The target was a DUF1540 domain-containing protein from Lachnoclostridium.

Target sequence: MTDLRCEVCNCAYNDNHLCERKNISVKGPSAESPDATCCDSFCECGHGAKNAVHGEAALETDIYCNAEDCVHNECEKCTAHSIDVRGIGASQPEGTLCATFNCRHGESSYINSSIS

Starting nanobody: EVQLVESGGGLVQAGDSLRLSCTASGRIVSPLLMAWFRQAPGKEREFVSVINEAAGFKDYADSVRGRFSISADSAKNTVYLQMNSLKPEDTAVYYCAVELLISGGGSSDPYVELHWGQGTQVTVSS

Predicted complex (target, then binder):
Amino acid sequence: MTDLRCEVCNCAYNDNHLCERKNISVKGPSAESPDATCCDSFCECGHGAKNAVHGEAALETDIYCNAEDCVHNECEKCTAHSIDVRGIGASQPEGTLCATFNCRHGESSYINSSIS
Amino acid sequence: EVQLVESGGGLVQAGDSLRLSCTASGRIVSPLLMAWFRQAPGKEREFVSVINEAAGFKDYADSVRGRFSISADSAKNTVYLQMNSLKPEDTAVYYCAVELLISGGGSSDPYVELHWGQGTQVTVSS
């Protein structure tokens, strides 16, 4: 379980920056930066989502994630203590992103730039 | 310190075109999502367009689809909105909004932060 803060206020599941879903799916199979990820569970506020989202929003959410290059990804599940999902004005999943994404490859290269 | 500077607004006639730009400056690693919103007098701010170059993704509000085109120059931290076939209904203050990956200042990891521009007025006369 991971603490989810969601800034995507026009998502049908968003309730005061919390998510009404018990789990979400984050996509980004080749992502090397946050903008190549998205919340695939996003649904724009509309008529079709009302009956599916009567649950109470909770801070803790199960995060499934295929962004395998993220340091928090273990076996397609997020192990971060908390994540932040953003996407101002999103109308589709691709308008959202996981702001907590941190790439394994880029971080390794950056660390090697320290003084020897 | 991060700043967004918008430009390109003005007074035009119906059917004319305008190009808005918004440039981010400061301790920016990269722009992530770049968007345009607008607010007409007495109305709520509304979505106009968004671009995510990394995802190869653009989207538009239905009211501007086919007339407006969003693009970005990530090397210059700049987003553009090309507005064609302008209508009086397009009259509003236009704001850029950018999710930016910002440098933490050498001792901290980069972080993502939403920034808004100050707005630029577009007025379309009939």

All structures and binding effects described here were predicted by computation, and none was measured in a laboratory.

The first variant combined Leu32→Val and Ala55→Ser in the nanobody and was predicted to bind far more weakly than the start, which remained the template for further substitutions. In CDR1, Leu32 had rested against target Pro34, Asp35 and Leu97, while Ala55 in CDR2 only grazed Asp35. Valine may have been too short for that patch, but the variant could not be placed reliably on the target.

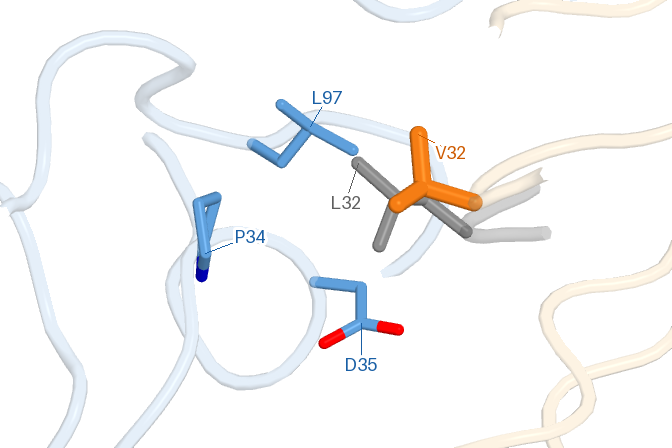
Leu32→Val beside target Pro34, Asp35 and Leu97, with the old side chain gray, the new one orange and target residues blue. These views use one predicted model apiece and draw its polar contacts as dashes; the text goes by what most predictions agree on, which may be fewer bonds.

Ala97→Phe, Glu113→Tyr and Leu114→Val, all in CDR3, were expected to reduce affinity sharply. Binder Leu114 had leaned on target Ile88, which Ala97 just reached, and Glu113 had brushed target Arg86. No dependable complex emerged. Enlarging one neighbor of Ile88 while shortening another plausibly spoiled the fit around it.

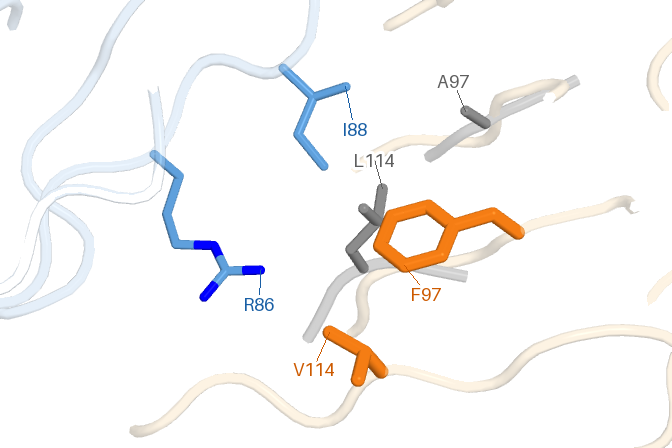
Leu114→Val and Ala97→Phe with target Arg86 and Ile88.

With Leu33→Trp and Asp59→Asn, the nanobody was expected to be a weaker binder. Its Leu33 had contacted target Gly95 and Leu97, and its Asp59 had hydrogen-bonded to target Ser91. The new binding mode was uncertain, so either crowding by the indole or the loss of negative charge could have been responsible.

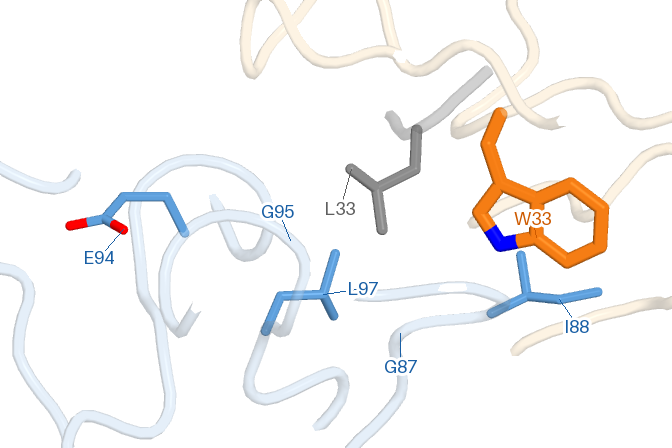
Leu33→Trp among target Gly87, Ile88, Glu94, Gly95 and Leu97.

Pairing Leu32→Lys with Asn52→Leu was predicted to diminish binding greatly. In CDR2, Asn52 had hydrogen-bonded to the backbone of target Asp35, which a leucine side chain cannot do. Lysine meanwhile put a charge where leucine had met the target's nonpolar Pro34 and Leu97. Either may have hurt, and there was no trustworthy structure to distinguish them.

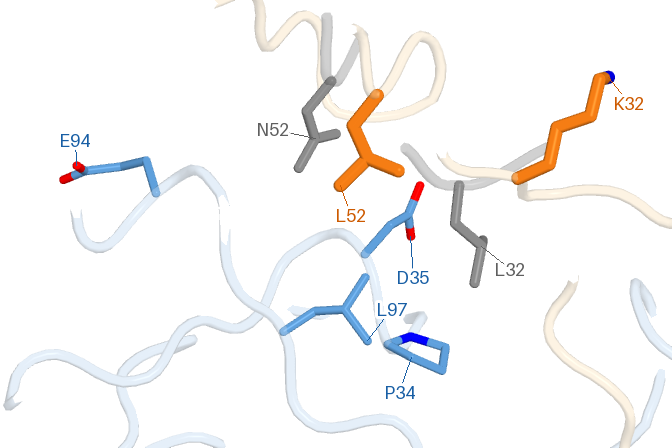
Asn52→Leu and Leu32→Lys near target Pro34, Asp35, Glu94 and Leu97.

The variant carrying Phe57→Asp and Asp59→Glu in CDR2 was predicted to bind much more weakly. The Phe57 ring had covered target Gln92, Glu94 and Gly95. Aspartate removed that broad surface and may have repelled Glu94, although the variant had no well-defined placement in which to check this.

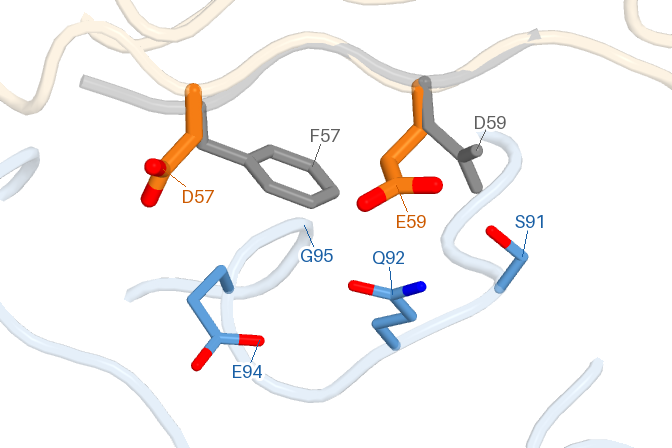
Phe57→Asp and Asp59→Glu overlaid on the template's pose, with target Ser91, Gln92, Glu94 and Gly95.

Ala55→Leu together with Glu99→Tyr was predicted to boost binding, and this variant became the template. Binder Leu55 reached target Ala36 and Glu94, where alanine had hardly engaged the surface. In CDR3, Tyr99 gave up glutamate's salt bridge to target Arg86 but lay along Arg86, Gly87 and Ile88, hydrogen-bonding to the Gly87 backbone. Binder Leu101 also met target Pro34, while Val112 stopped packing against Arg86. The wider coverage apparently outweighed the lost ion pair, though neither substitution was tested alone.

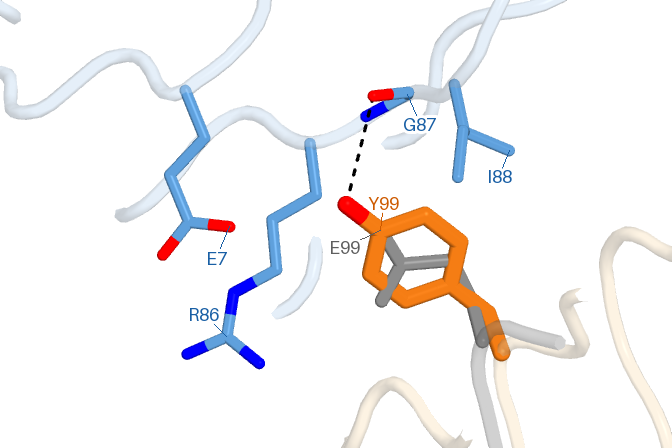
Glu99→Tyr with target Glu7, Arg86, Gly87 and Ile88.

Adding Ser30→Arg, Phe57→Tyr and Ser103→Arg was expected to enhance affinity, and all three were carried forward. In CDR1, Arg30 formed a salt bridge with target Asp35, where serine had made no lasting contact. Tyr57 kept the ring's contacts and added hydrogen bonds to target Ser91, including its backbone, as the extra hydroxyl allowed. Arg103 in CDR3 only skimmed target Ser114. The nanobody also shifted and its Leu55 reached target Cys38, so the gain could not be assigned to one change.

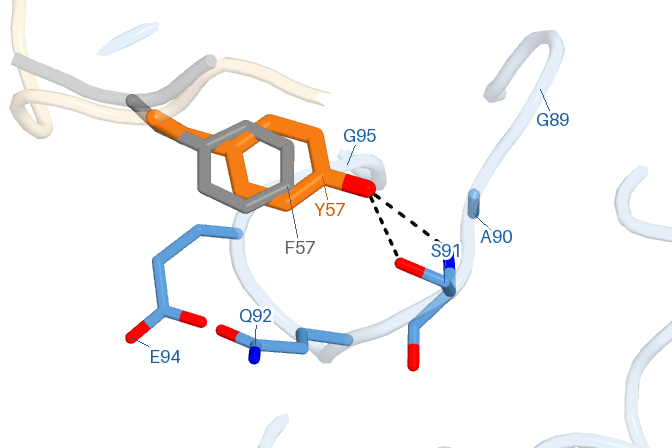
Phe57→Tyr beside target Gly89, Ala90, Ser91, Gln92, Glu94 and Gly95.

Met34→Lys and Pro110→Tyr left predicted binding about the same and were not kept. Binder position 34 in CDR1 made no persistent contact with either side chain, and position 110 in CDR3 exchanged target Ser108 for Glu107. Elsewhere, binder Tyr99 regained its hydrogen bond to the target Gly87 backbone as binder Asp109 lost its bond to target Asn102, perhaps an even trade.

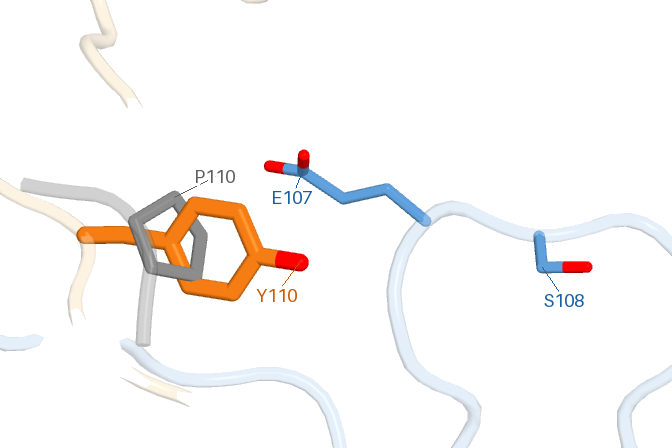
Pro110→Tyr next to target Glu107 and Ser108.

A variant with Asn52→Asp and Leu55→Ser was expected to be a far weaker binder. In the template, Asn52 hydrogen-bonded to the backbones of target Asp35 and Glu94, and Leu55 sat against target Ala36, Cys38 and Glu94. No reliable arrangement was found afterward. Aspartate lacks the amide donor and would bring negative charge between acidic residues, while serine probably surrendered much of leucine's packing.

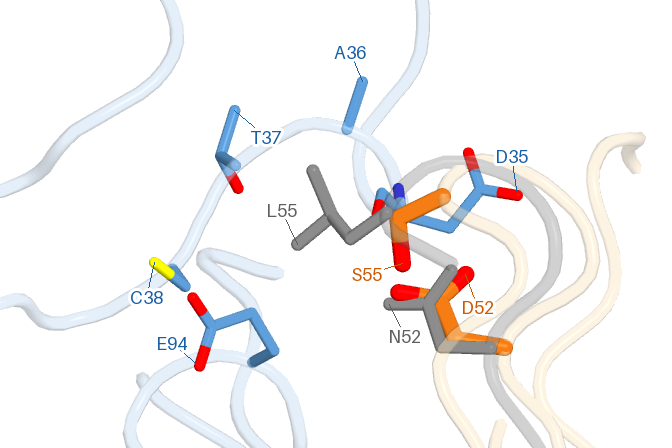
Leu55→Ser and Asn52→Asp overlaid on the template's pose, near target Asp35, Ala36, Thr37, Cys38 and Glu94.

Leu55→Arg, Glu113→Ser and Leu114→Ile were predicted to diminish binding. Binder Arg55 retained leucine's contacts and added a hydrogen bond to the target Ala36 backbone, and position 113 stayed at the fringe of target Arg86. However, binder Ile114 and framework Trp116 both lost their hold on target Ile88. That loss seemed the likeliest cause, even though binder Ala35 now touched Ile88.

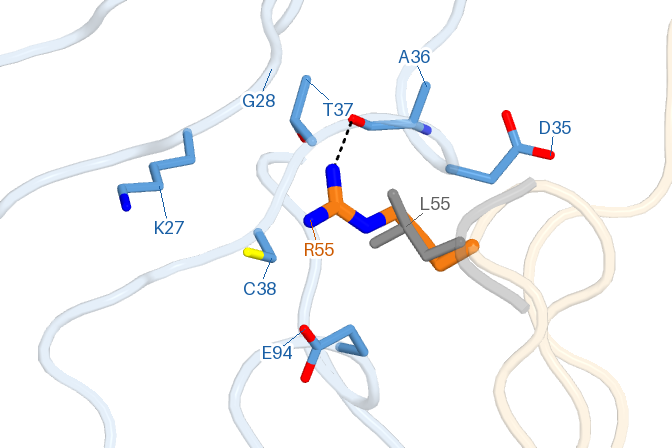
Leu55→Arg with surrounding target residues, including Asp35, Ala36, Cys38 and Glu94.

Together, Asn52→Tyr, Tyr57→His and Asp109→His were expected to reduce affinity severely. Each replaced a binder residue that had made hydrogen bonds: Asn52 to the target's Asp35 and Glu94 backbones, Tyr57 to its Ser91, and Asp109 to its Asn102. Tyrosine may have been too bulky at position 52, but the modelled complex was too uncertain to say.

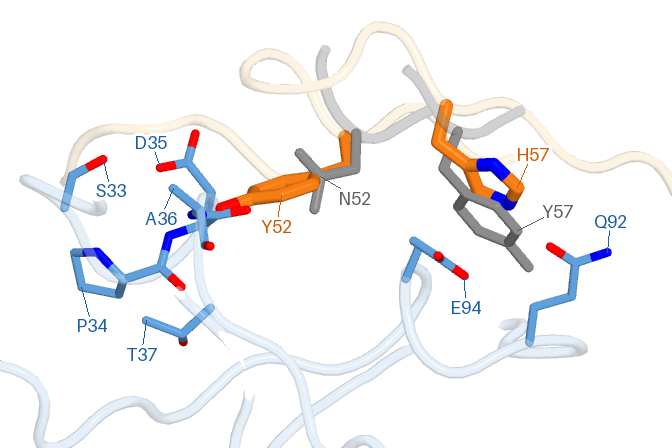
Tyr57→His and Asn52→Tyr overlaid on the template's pose, with target residues including Asp35, Gln92 and Glu94.

With Asn52→His and Val112→Leu, the nanobody was predicted to bind far more weakly. Its His52 still bonded to the backbone of target Glu94 but no longer to that of Asp35. In CDR3, Leu112 preserved the main-chain bond to target Arg86 and the contact with Ala99, but lost Pro34. The binder also moved, separating its Leu32, Leu33 and Tyr99 from target Leu97, Gly95 and Gly87, respectively.

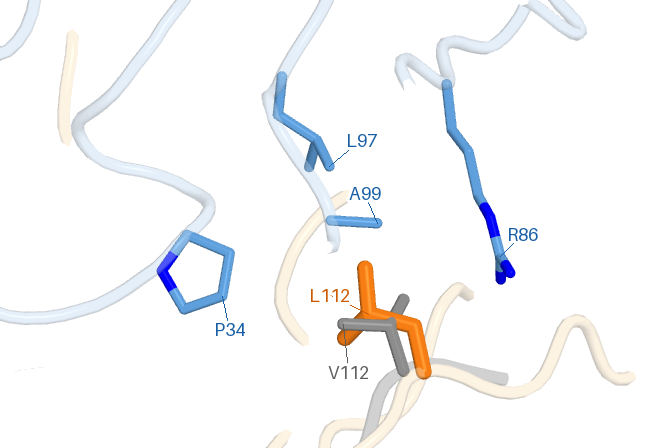
Val112→Leu beside target Pro34, Arg86, Leu97 and Ala99.

Combining Val112→Leu with Val50→Glu instead was expected to give a weaker binder than the template. Glu50 in CDR2, like valine, made only glancing contact around target Ile88 and Gly89. Binder Leu112, Leu32 and Leu33 lost the same contacts as before, and Leu55 left target Cys38, although binder Ala35 and Ala97 gained Ile88. The repeated losses suggested that leucine fitted poorly at 112, and the larger drop in the previous variant hinted at an added cost from His52.

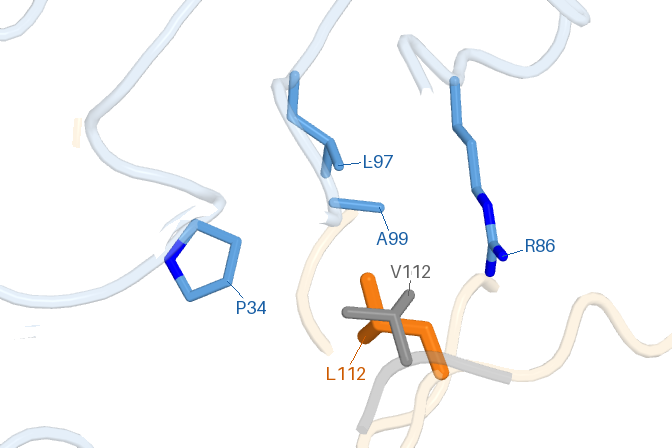
Val112→Leu in this variant, with target Pro34, Arg86, Leu97 and Ala99.

The variant with Asp59→Glu and Ile102→Leu was predicted to bind more tightly and became the template. Binder Glu59 kept the hydrogen bond to target Ser91 and also packed against it, presumably through its extra methylene. Position 102 in CDR3 had no stable contact before or after. Binder Arg30 settled against target Asp35, and binder Ala35 and Phe47 against Ile88, while some packing at target Gly95, Cys38 and Gly87 was lost. These mixed changes only partly explained the gain. Since Glu59 was tolerated here, Phe57→Asp was probably the main problem in their earlier pairing.

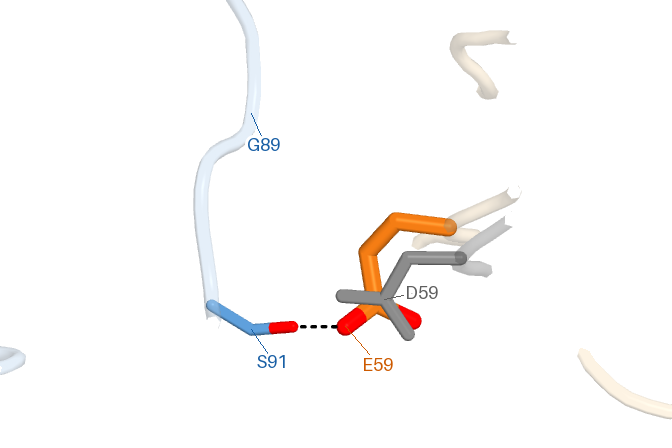
Asp59→Glu near target Gly89 and Ser91.

Gly104→Arg and Ser108→Asn, both in the binder's CDR3, were expected to leave affinity essentially unchanged, so the template stayed as it was. Neither position touched the target consistently before or after, which probably explained why even an added charge mattered little. Nearby, binder Pro110 came to rest on target Asn102, perhaps offsetting the loss of binder Asp109's hydrogen bond to that residue.

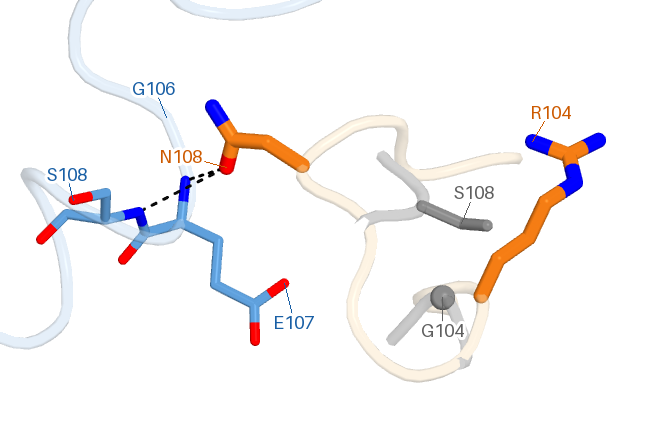
Ser108→Asn and Gly104→Arg, with the template overlaid on the variant's pose, near target Gly106, Glu107 and Ser108.

The best design overall was the variant that introduced Asp59→Glu and Ile102→Leu, and it was expected to be a far stronger binder than the start. It also carried Ser30→Arg, Ala55→Leu, Phe57→Tyr, Glu99→Tyr and Ser103→Arg, and its interface was modelled with confidence.

Final sequence: EVQLVESGGGLVQAGDSLRLSCTASGRIVRPLLMAWFRQAPGKEREFVSVINEALGYKEYADSVRGRFSISADSAKNTVYLQMNSLKPEDTAVYYCAVYLLLRGGGSSDPYVELHWGQGTQVTVSS

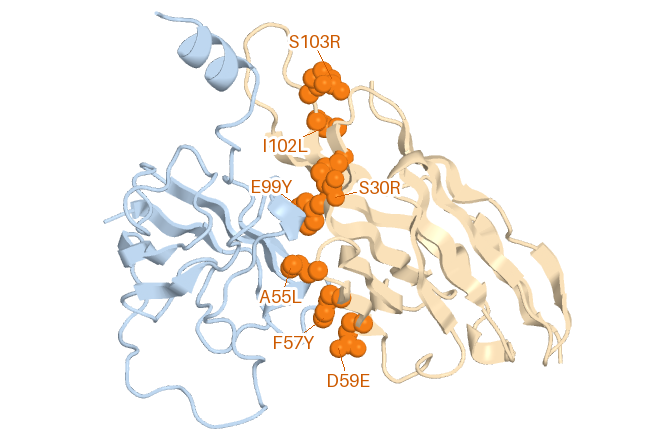
The whole final complex, with the target pale blue, the binder pale orange and side chains that differ from the start as orange spheres.

Overall, the predictions favored a hydrophobic cradle for target Ile88, formed in the final design by binder Leu33, Ala35, Phe37, Phe47, Val50 and Tyr99. That tyrosine also lay against target Arg86 and now hydrogen-bonded to Glu7. Around target Pro34 and Asp35, the predictions favored leucine at binder position 32 for packing, arginine at 30 for a salt bridge, and a small neutral amide at 52 to bond with the backbone. The target stretch from Ser91 to Gly95 was best matched by an aliphatic Leu55, a hydroxyl-bearing ring at 57 and the longer acid at 59.

The changes to avoid were replacing binder Asn52 or Leu32, putting aspartate or histidine at 57, enlarging Leu33 or Val112, and using β-branched residues at 114. Each came with other substitutions, so these remained inferences, with the best support for keeping Asn52: every variant that replaced it was predicted to bind far more weakly.